# Antibody recognition of the S4 domain of pneumococcal tyrosine–tRNA ligase

The target is the S4 RNA-binding domain of tyrosine–tRNA ligase from Streptococcus pneumoniae, the enzyme that attaches tyrosine to its tRNA. The site considered here spans several strands with their adjoining loops and helices, and presents acidic, basic and hydrophobic side chains to an antibody Fv. All structures and effects on binding are computed rather than measured.

Target sequence: NNIVELLVSSGIVNSKRQAREDVQNGAIYVNGDRIQDLDYVLSDADKLENELTVIRRGKKKYFVLTY

Starting Fv: VH: QVQLVQSGAEVKKPGASVKVSCKASGYGYTSRIYNWMRQAPGQGLEWMGWIKLSNGKTTYADKFQGRVTFTLDTSISTAYMELSRLRSDDTAVYYCARKSQYGYKFLGISIWGQGTLVTVSS VL: DVVMTQSPLSLPVTLGQPASISCRSSQSLLYGDGVTELHWYLQKPGQSPQLLIYELSNRASGVPDRFSGSGSGTDFTLKISRVEAEDVGVYYCMQTRHKPFTFGQGTKLEIK

Predicted structure:
């Protein structure tokens, strides 16, 4: 599952079209780092202390994925 | 409370290579990108590039393309920067740095190693 | 490469007085999501750079509120409302909008 699919399935973004636009515009951050590759797949390295990943959408919206 | 601890100072001759290590230690959340910078004596800061922990992908500033290599050894939480075909104007303090976190927010690049002086002289 | 131009390069200030440092970029530092990728660092003598301000105007953890950052897409200002002895060092602006990331040439702040 790539970042676009993840954003939709997790409810962070409401549609794949909007998710692609957000990624391309640089509005999506994984653990503080912009992700603009539409094919990006989260890996174990994206799990902070094997516990969570923080997704930021835009300037102020934060979401936590837990494992 | 994550710290970046770098390897010690090195003296090299022109034409040689140097490899600087940057070990992450301590507890806490940080970004998954290592940035590398350098600072010649009495001069300003210069970004050399970065390496992503998630997939090992690198971006090098054009000035260093072909001479610098970033690598990772995730088993020991260590990033490396190797610079080859050294010249006297490569004399500098080399830094690794990562973004820190406060709460769930990732801040700017605020976790810096202590720096590694590399002196290139004949 | 994006050129970051700081002024002044040398800034002697009387203790307790305000200080202002300018930084201009040769290209806009605004990203598509509205975030401005301009940051400020202080490097005290013998130390690694210390982040003061990230993304234009956000103070880093532990940075006193007498430090503030502002600006537009190409013109940026760091202000210190009341200079203290601990503020001595070299200030750098840094942009992370365009690769390679680039720094200004530095502003050395000294107490008169």
């Amino acid at each position: 599952n790539n970042i676009v699919e993840l954003l939709v399935s997790s409810g962070i973004v409401n549609s794949k079209r909007q998710a692609r636009e957000d990624v391309q515009n640089g509005a999506i951050y994984v653990n503080g780092d912009r992700i603009q590759d539409l094919d990006y797949v989260l890996s174990d390295a994206d799990k902070l202390e094997n516990e969570l990943t923080v997704i930021r959408r835009g300037k102020k919206k934060y979401f936590v994925l837990t494992y | 409370q994550v710290q970046l601890v770098q390897s010690g100072a090195e003296v090299k001759k022109p034409g040689a290579s140097v490899k600087v290590s940057c070990k992450a230690s301590g507890y806490g959340y940080t970004s998954r990108i290592y940035n590398w910078m350098r600072q010649a004596p009495g001069q300003g800061l210069e970004w050399m590039g970065w390496i992503k922990l998630s997939n090992g992908k690198t971006t090098y500033a054009d000035k260093f393309q072909g001479r610098v290599t970033f690598t990772l050894d995730t088993s020991i939480s260590t990033a490396y920067m190797e610079l080859s075909r050294l010249r006297s104007d490569d004399t500098a303090v080399y830094y690794c740095a990562r973004k820190s976190q406060y709460g769930y927010k990732f801040l700017g690049i605020s976790i810096w190693g202590q720096g590694t002086l590399v002196t290139v002289s004949s | 490469d994006v050129v970051m131009t700081q002024s002044p390069l040398s800034l002697p200030v009387t203790l307790g007085q305000p200080a202002s440092i300018s930084c201009r970029s040769s290209q806009s530092l605004l990203y598509g999501d509205g975030v401005t990728e301009l940051h400020w660092y202080l490097q005290k003598p013998g130390q690694s750079p210390q982040l003061l301000i990230y993304e234009l105007s956000n103070r880093a953890s532990g940075v006193p509120d007498r430090f503030s950052g502002s600006g537009s897409g190409t013109d940026f200002t760091l202000k210190i409302s009341r200079v203290e002895a601990e503020d001595v060092g070299v200030y750098y602006c840094m942009q992370t909008r365009h690769k390679p990331f680039t720094f200004g040439q530095g502003t050395k702040l000294e107490i008169k």

Residues are numbered sequentially along each chain, without an antibody numbering scheme. Each mutant is made from, and compared with, the best design so far, called the parent.

## The light-chain loops and the heavy-chain edge of the site

By the model's reckoning, the light-chain Leu29Val + Asp33Asn mutant is a weaker binder than the parent. Both positions lie in CDR-L1, and neither leucine nor valine at 29 holds a lasting contact with the target. Light-chain Asp33 rests against target Ala27, hydrogen-bonds to target Tyr29 and forms a salt bridge with target Arg34. Asparagine, similar in shape but neutral, keeps all of this except the salt bridge. Heavy-chain Arg32 and Tyr104 also lose touch with target Leu48 and Tyr62, respectively. The missing charge is a plausible cause, although the two mutations cannot be separated.

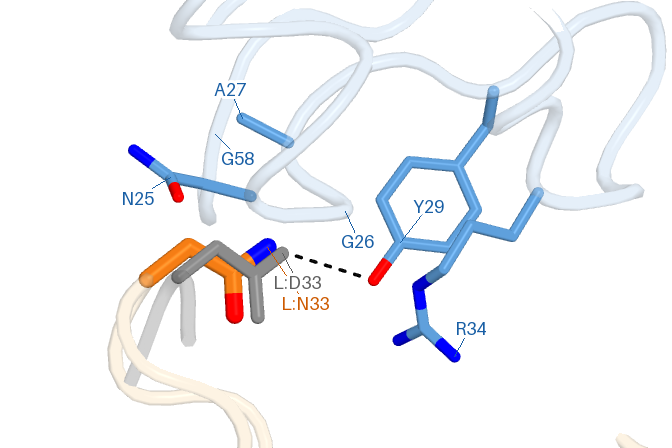
Light-chain Asp33Asn, with the old side chain in gray, the new one in orange, and target residues including Ala27, Tyr29 and Arg34 in blue. The close-ups each come from a single predicted structure, whose polar contacts are dashed; only those that persist from model to model count as bonds in the text.

The mutant combining heavy-chain Gln101Met + light-chain Asp33Asn shows essentially unchanged predicted binding, and the parent is retained. In CDR-H3, methionine only grazes target Leu48 and Val54, as glutamine does. Light-chain Asn33 again gives up the salt bridge, but here adds a hydrogen bond to the backbone of target Gly26. Elsewhere, a hydrogen bond to target Glu51 appears, while contacts with target Tyr62 and Lys59 are lost. Either the salt bridge is worth little on its own or other changes offset its removal.

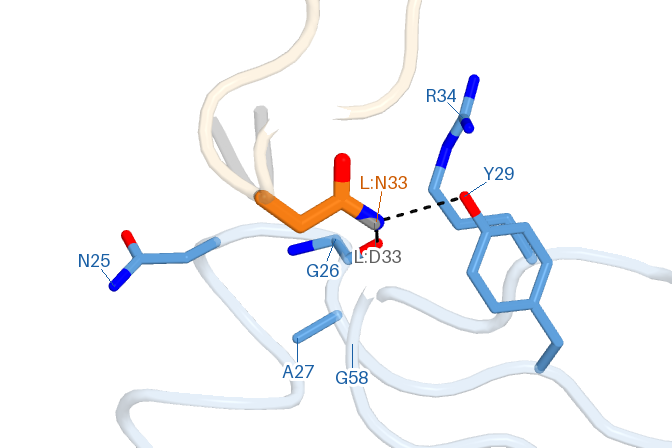
Light-chain Asp33Asn beside target Gly26, Ala27, Tyr29 and Arg34.

With heavy-chain Ser54Asn + Ser100Leu, affinity for the target will probably stay about where it is. In CDR-H2, asparagine preserves the serine's hydrogen bond to target Tyr40 and, being longer, also reaches target Ala45. Position 100 in CDR-H3 has no persistent partner in either form. Light-chain Asp33 gains a backbone hydrogen bond with target Asn25, while heavy-chain Phe106 separates from target Leu48. The gains and losses appear to cancel, and neither mutation is kept.

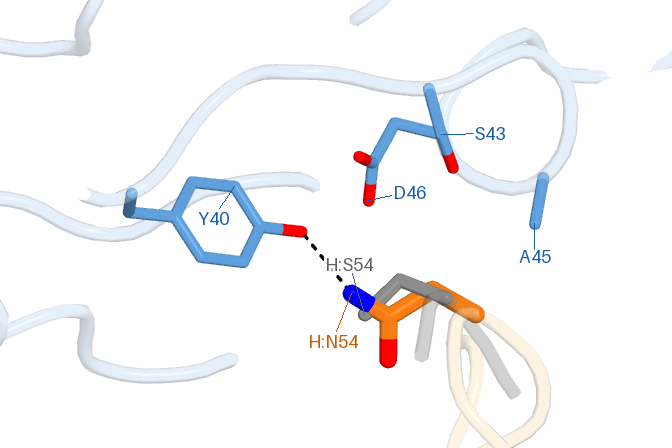
Heavy-chain Ser54Asn with target Tyr40, Ser43, Ala45 and Asp46.

Predicted affinity following light-chain Asp33Asn + Glu55Gln turns out far lower. In the parent, these carboxylates of CDR-L1 and CDR-L2 pair with target Arg34 and Arg56, respectively. The amides preserve size while removing charge, which suggests that charge complementarity matters over this basic patch. The mutant cannot be placed reliably on the target, so its contacts are unknown, and the share due to Glu55Gln alone is untested.

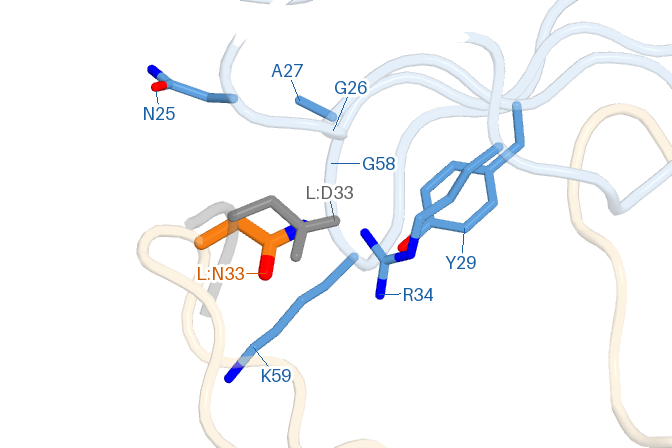
Light-chain Asp33Asn, with the mutant laid onto the parent's pose, near target Ala27, Tyr29, Arg34 and Lys59.

Light-chain Gly32Gln is judged probably a worse binder. The CDR-L1 glycine lies just within reach of target Asn25, and glutamine makes fuller contact with it, so the contacts do not explain the decline. One possibility is that the loop needs a backbone conformation that glycine adopts more easily.

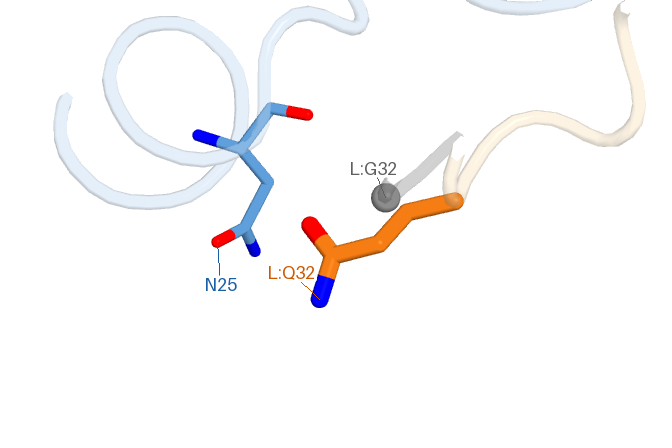
Light-chain Gly32Gln next to target Asn25.

The model rates the light-chain Tyr31Asp mutant a much weaker binder than the parent. This CDR-L1 tyrosine lies against target Gly26, Arg34 and Gln36 and hydrogen-bonds to the last of these. With aspartate, no dependable bound structure emerges. An acid near an arginine might look attractive, but a short carboxylate probably cannot replace the broad surface of the ring. The starting design remains the parent.

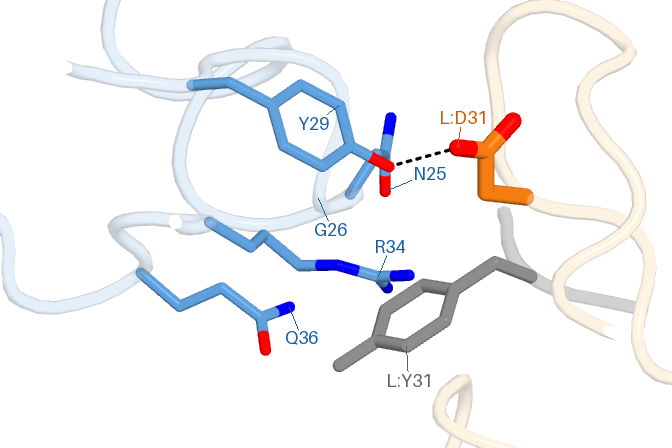
Light-chain Tyr31Asp among target residues including Gly26, Arg34 and Gln36.

## The heavy-chain loops around target Leu48 and Tyr40

The heavy-chain Ser100Leu + Leu107Glu mutant shows better predicted binding and becomes the parent. Neither CDR-H3 position engages the target consistently, before or after mutation. Light-chain Asp33 gains a backbone hydrogen bond with target Asn25, whereas heavy-chain Ser54 loses its bond to target Tyr40 and heavy-chain Tyr104 leaves target Tyr62. These shifts do not account for the gain, which may arise indirectly from loop shape or overall charge. Ser100Leu brings no net benefit alongside Ser54Asn, but that is not enough to assign the credit to Leu107Glu.

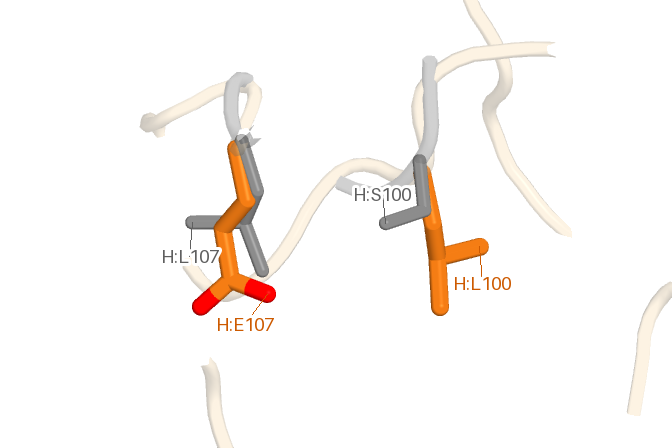
Heavy-chain Ser100Leu + Leu107Glu, with no target residue close enough to be drawn.

With heavy-chain Tyr29Phe + Ser54Gly, affinity is expected to decrease, and the pair is set aside. In CDR-H1, phenylalanine keeps the ring's contacts with target Leu48, Glu49 and Leu52 but, lacking the hydroxyl, loses the hydrogen bond to target Glu51. In CDR-H2, serine brushes target Tyr40, Ser43, Ala45 and Asp46, whereas glycine stays near Ala45 alone. Heavy-chain Arg32 also parts from target Leu48. Either missing hydroxyl could contribute, as could the extra flexibility of glycine.

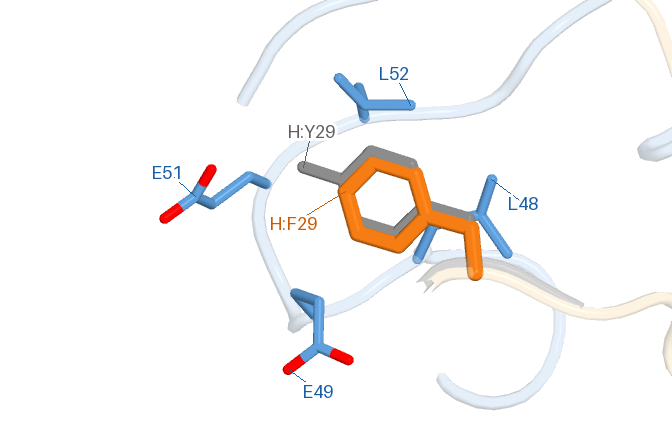
Heavy-chain Tyr29Phe with target Leu48, Glu49, Glu51 and Leu52.

Computed affinity following heavy-chain Gln101Met alone turns out higher, and the mutation is carried forward. Glutamine makes marginal contact with target Leu48 and Val54, and methionine only with Val54, so no new interaction explains the result. A nonpolar side chain may simply suit the edge of this hydrophobic patch better than an amide. In hindsight, Gln101Met may mask a cost of light-chain Asp33Asn in their earlier pairing, although the parents differ.

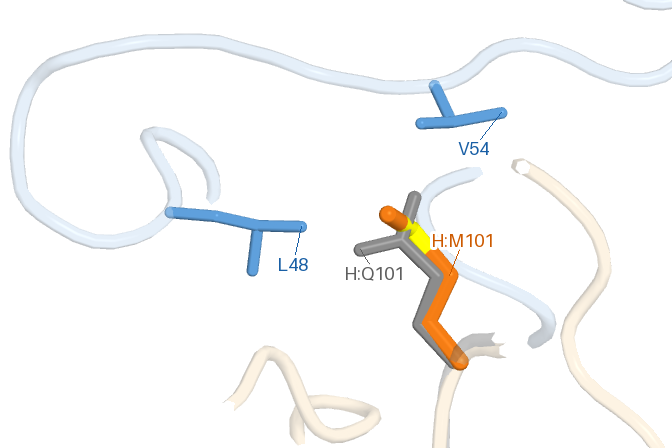
Heavy-chain Gln101Met near target Leu48 and Val54.

By the model's estimate, the heavy-chain Lys52Arg + Leu53Glu mutant is a stronger binder, and it replaces the parent. In CDR-H2, lysine has no stable contact, whereas arginine settles against target Tyr40, a pairing that suits a flat guanidinium group and an aromatic ring. Position 53 only skims target Ala45 as either residue, and glutamate may be more comfortable at such a peripheral site. Heavy-chain Ser54 recovers its hydrogen bond to target Tyr40, and heavy-chain Tyr27 and Arg32 meet target Glu49 and Asp46, respectively, while light-chain Asp33 loses contact with target Gly26. The improvement belongs to the pair.

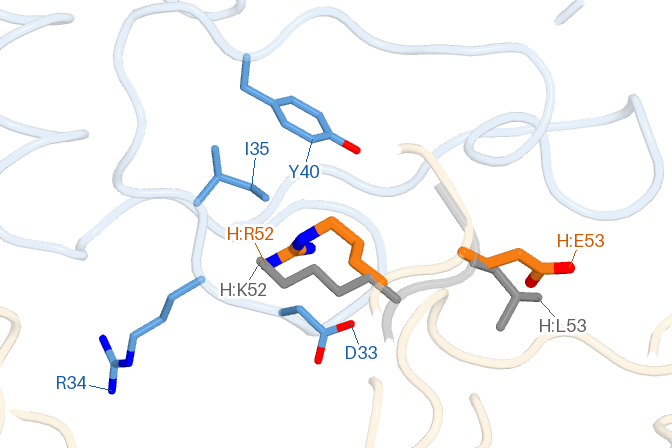
Heavy-chain Lys52Arg + Leu53Glu with target Asp33, Arg34, Ile35 and Tyr40.

Heavy-chain Arg52His is predicted to be a roughly neutral change. Histidine lies against target Tyr40 as arginine does, and heavy-chain Ser54 adds a hydrogen bond to target Asp46. A planar group may therefore matter more here than a full positive charge. The parent keeps its arginine.

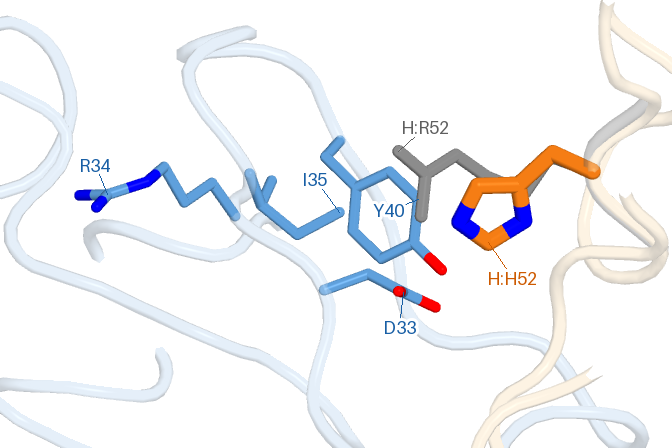
Heavy-chain Arg52His with target Asp33, Arg34, Ile35 and Tyr40.

## The centre of the site and its margins

The heavy-chain Gly26Tyr + Phe106Tyr mutant shows poorer binding in the model. In CDR-H1, glycine just approaches target Glu49, while tyrosine finds no regular partner. In CDR-H3, phenylalanine covers target Asn31, Gly32, Leu48 and Val54, and tyrosine retains all but Leu48. Heavy-chain Tyr27 loses target Glu49 and Glu51, heavy-chain Arg32 exchanges contact with target Asp46 for a backbone hydrogen bond to target Asp33, and heavy-chain Met101 closes on target Val54. A hydroxyl may be unwelcome on the hydrophobic patch, or bulk at position 26 may disturb the neighbouring tyrosine.

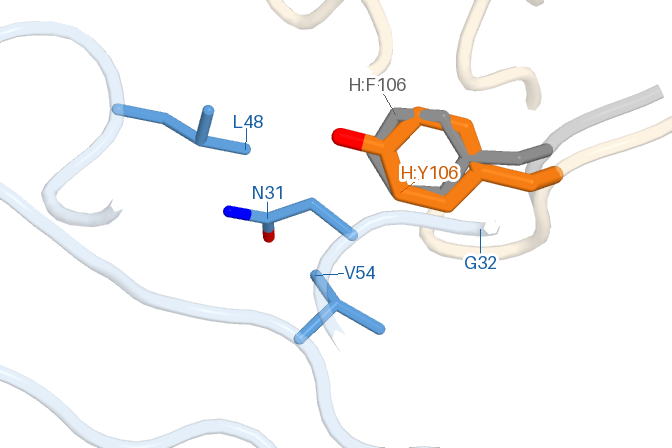
Heavy-chain Phe106Tyr against target Asn31, Gly32, Leu48 and Val54.

With heavy-chain Ile33His + light-chain Val35Glu, affinity is likely to fall. In CDR-H1, histidine keeps the isoleucine's contact with target Asp33 and adds a hydrogen bond to it. In CDR-L1, glutamate stays against target Lys59, as valine does, and adds a salt bridge with target Arg56. However, heavy-chain Lys99 loses its salt bridge with target Asp33, and heavy-chain Arg32 leaves target Ala45 and Asp46 while its backbone bonds to that same Asp33. The new polar interactions may not repay the cost of shedding water and displacing established contacts, though neither mutation can be blamed individually.

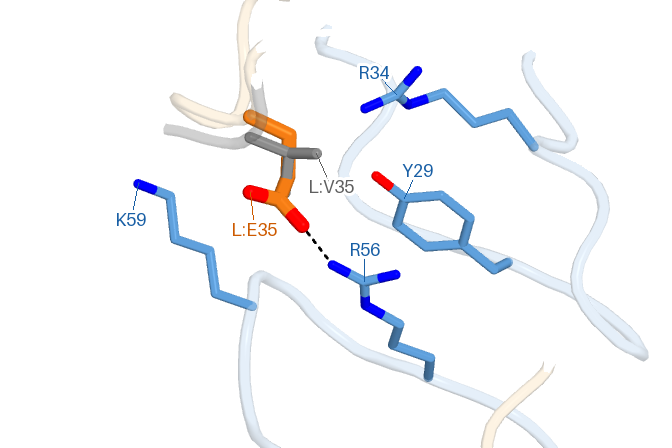
Light-chain Val35Glu with target Tyr29, Arg34, Arg56 and Lys59.

Modelled affinity following heavy-chain Ile33Trp turns out lower. Tryptophan hydrogen-bonds to target Asp33 but loses the isoleucine's close fit against it. Polar contacts appear at target Asn25, Asp46 and Lys47, yet heavy-chain Tyr27 detaches from target Glu49 and Glu51, and heavy-chain Arg32 from target Ala45. The large indole probably shifts CDR-H1. As with the histidine mutant, an added hydrogen bond at this position does not yield a better design.

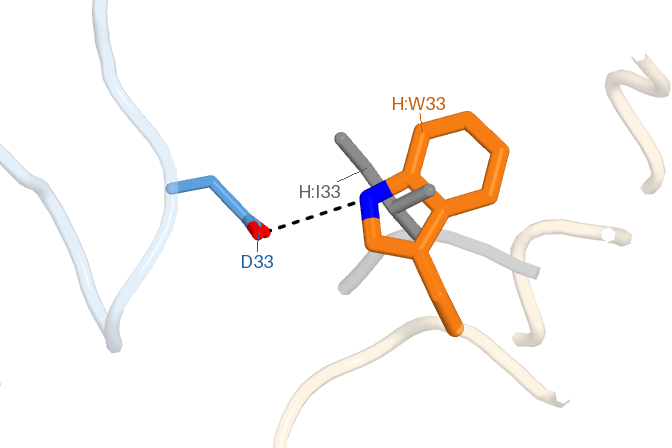
Heavy-chain Ile33Trp beside target Asp33.

Heavy-chain Glu53Trp is predicted to give a worse binder, leaving the parent in place. Tryptophan has no more than the glutamate's glancing contact with target Ala45. Meanwhile, heavy-chain Arg32 withdraws from target Ala45 and Asp46, and the backbone of heavy-chain Ser54 loses its hydrogen bond to target Ser43. The bulky ring seems to unsettle its neighbours without finding a surface of its own.

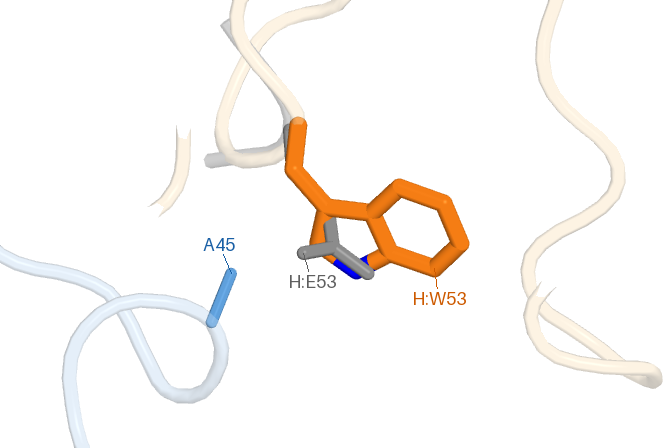
Heavy-chain Glu53Trp beside target Ala45.

## The interface as a whole

The best design carries heavy-chain Lys52Arg + Leu53Glu + Ser100Leu + Gln101Met + Leu107Glu, with the light chain unchanged. It is predicted to bind far better than the starting Fv, and its interface is modelled with confidence.

Final Fv: VH: QVQLVQSGAEVKKPGASVKVSCKASGYGYTSRIYNWMRQAPGQGLEWMGWIRESNGKTTYADKFQGRVTFTLDTSISTAYMELSRLRSDDTAVYYCARKLMYGYKFEGISIWGQGTLVTVSS VL: DVVMTQSPLSLPVTLGQPASISCRSSQSLLYGDGVTELHWYLQKPGQSPQLLIYELSNRASGVPDRFSGSGSGTDFTLKISRVEAEDVGVYYCMQTRHKPFTFGQGTKLEIK

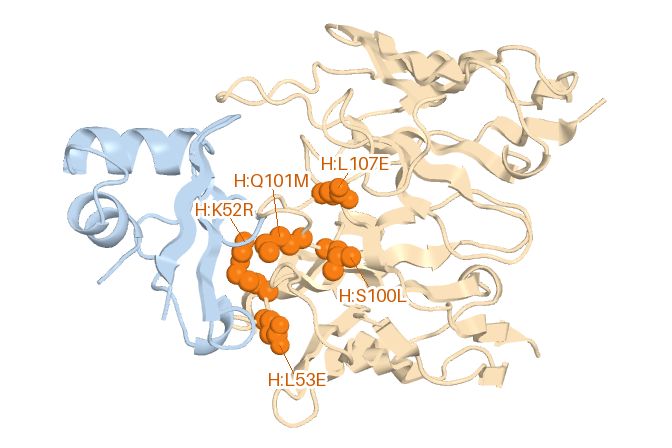
The whole final complex, with the target in pale blue, the binder in pale orange, and side chains that differ from the start as orange spheres.

On the basic side of the site, the predictions favor acids at light-chain positions 33 and 37, facing target Arg34, and at 55, facing target Arg56, although position 37 is untested. They also favor light-chain Tyr31 against target Arg34 and Gln36, with glycine beside it at 32. At the centre, the preferred arrangement has heavy-chain Phe106 on target Leu48 and Val54, and the compact heavy-chain Ile33 and positive Lys99 at target Asp33. Further out, heavy-chain Tyr27 and Tyr29 supply hydrogen bonds to target Glu51, while target Tyr40 takes a planar arginine or histidine at heavy-chain position 52 and a small hydrogen-bonding residue at 54.

The predicted gains come from heavy-chain positions that initially touch the target little or not at all: methionine at 101, leucine at 100 together with glutamate at 107, and arginine at 52 together with glutamate at 53. The changes to avoid are neutralizing light-chain Asp33 and Glu55 together, trading light-chain Tyr31 for a short acid, placing tryptophan at heavy-chain position 33 or 53, and adding polar contacts at the expense of those already in place.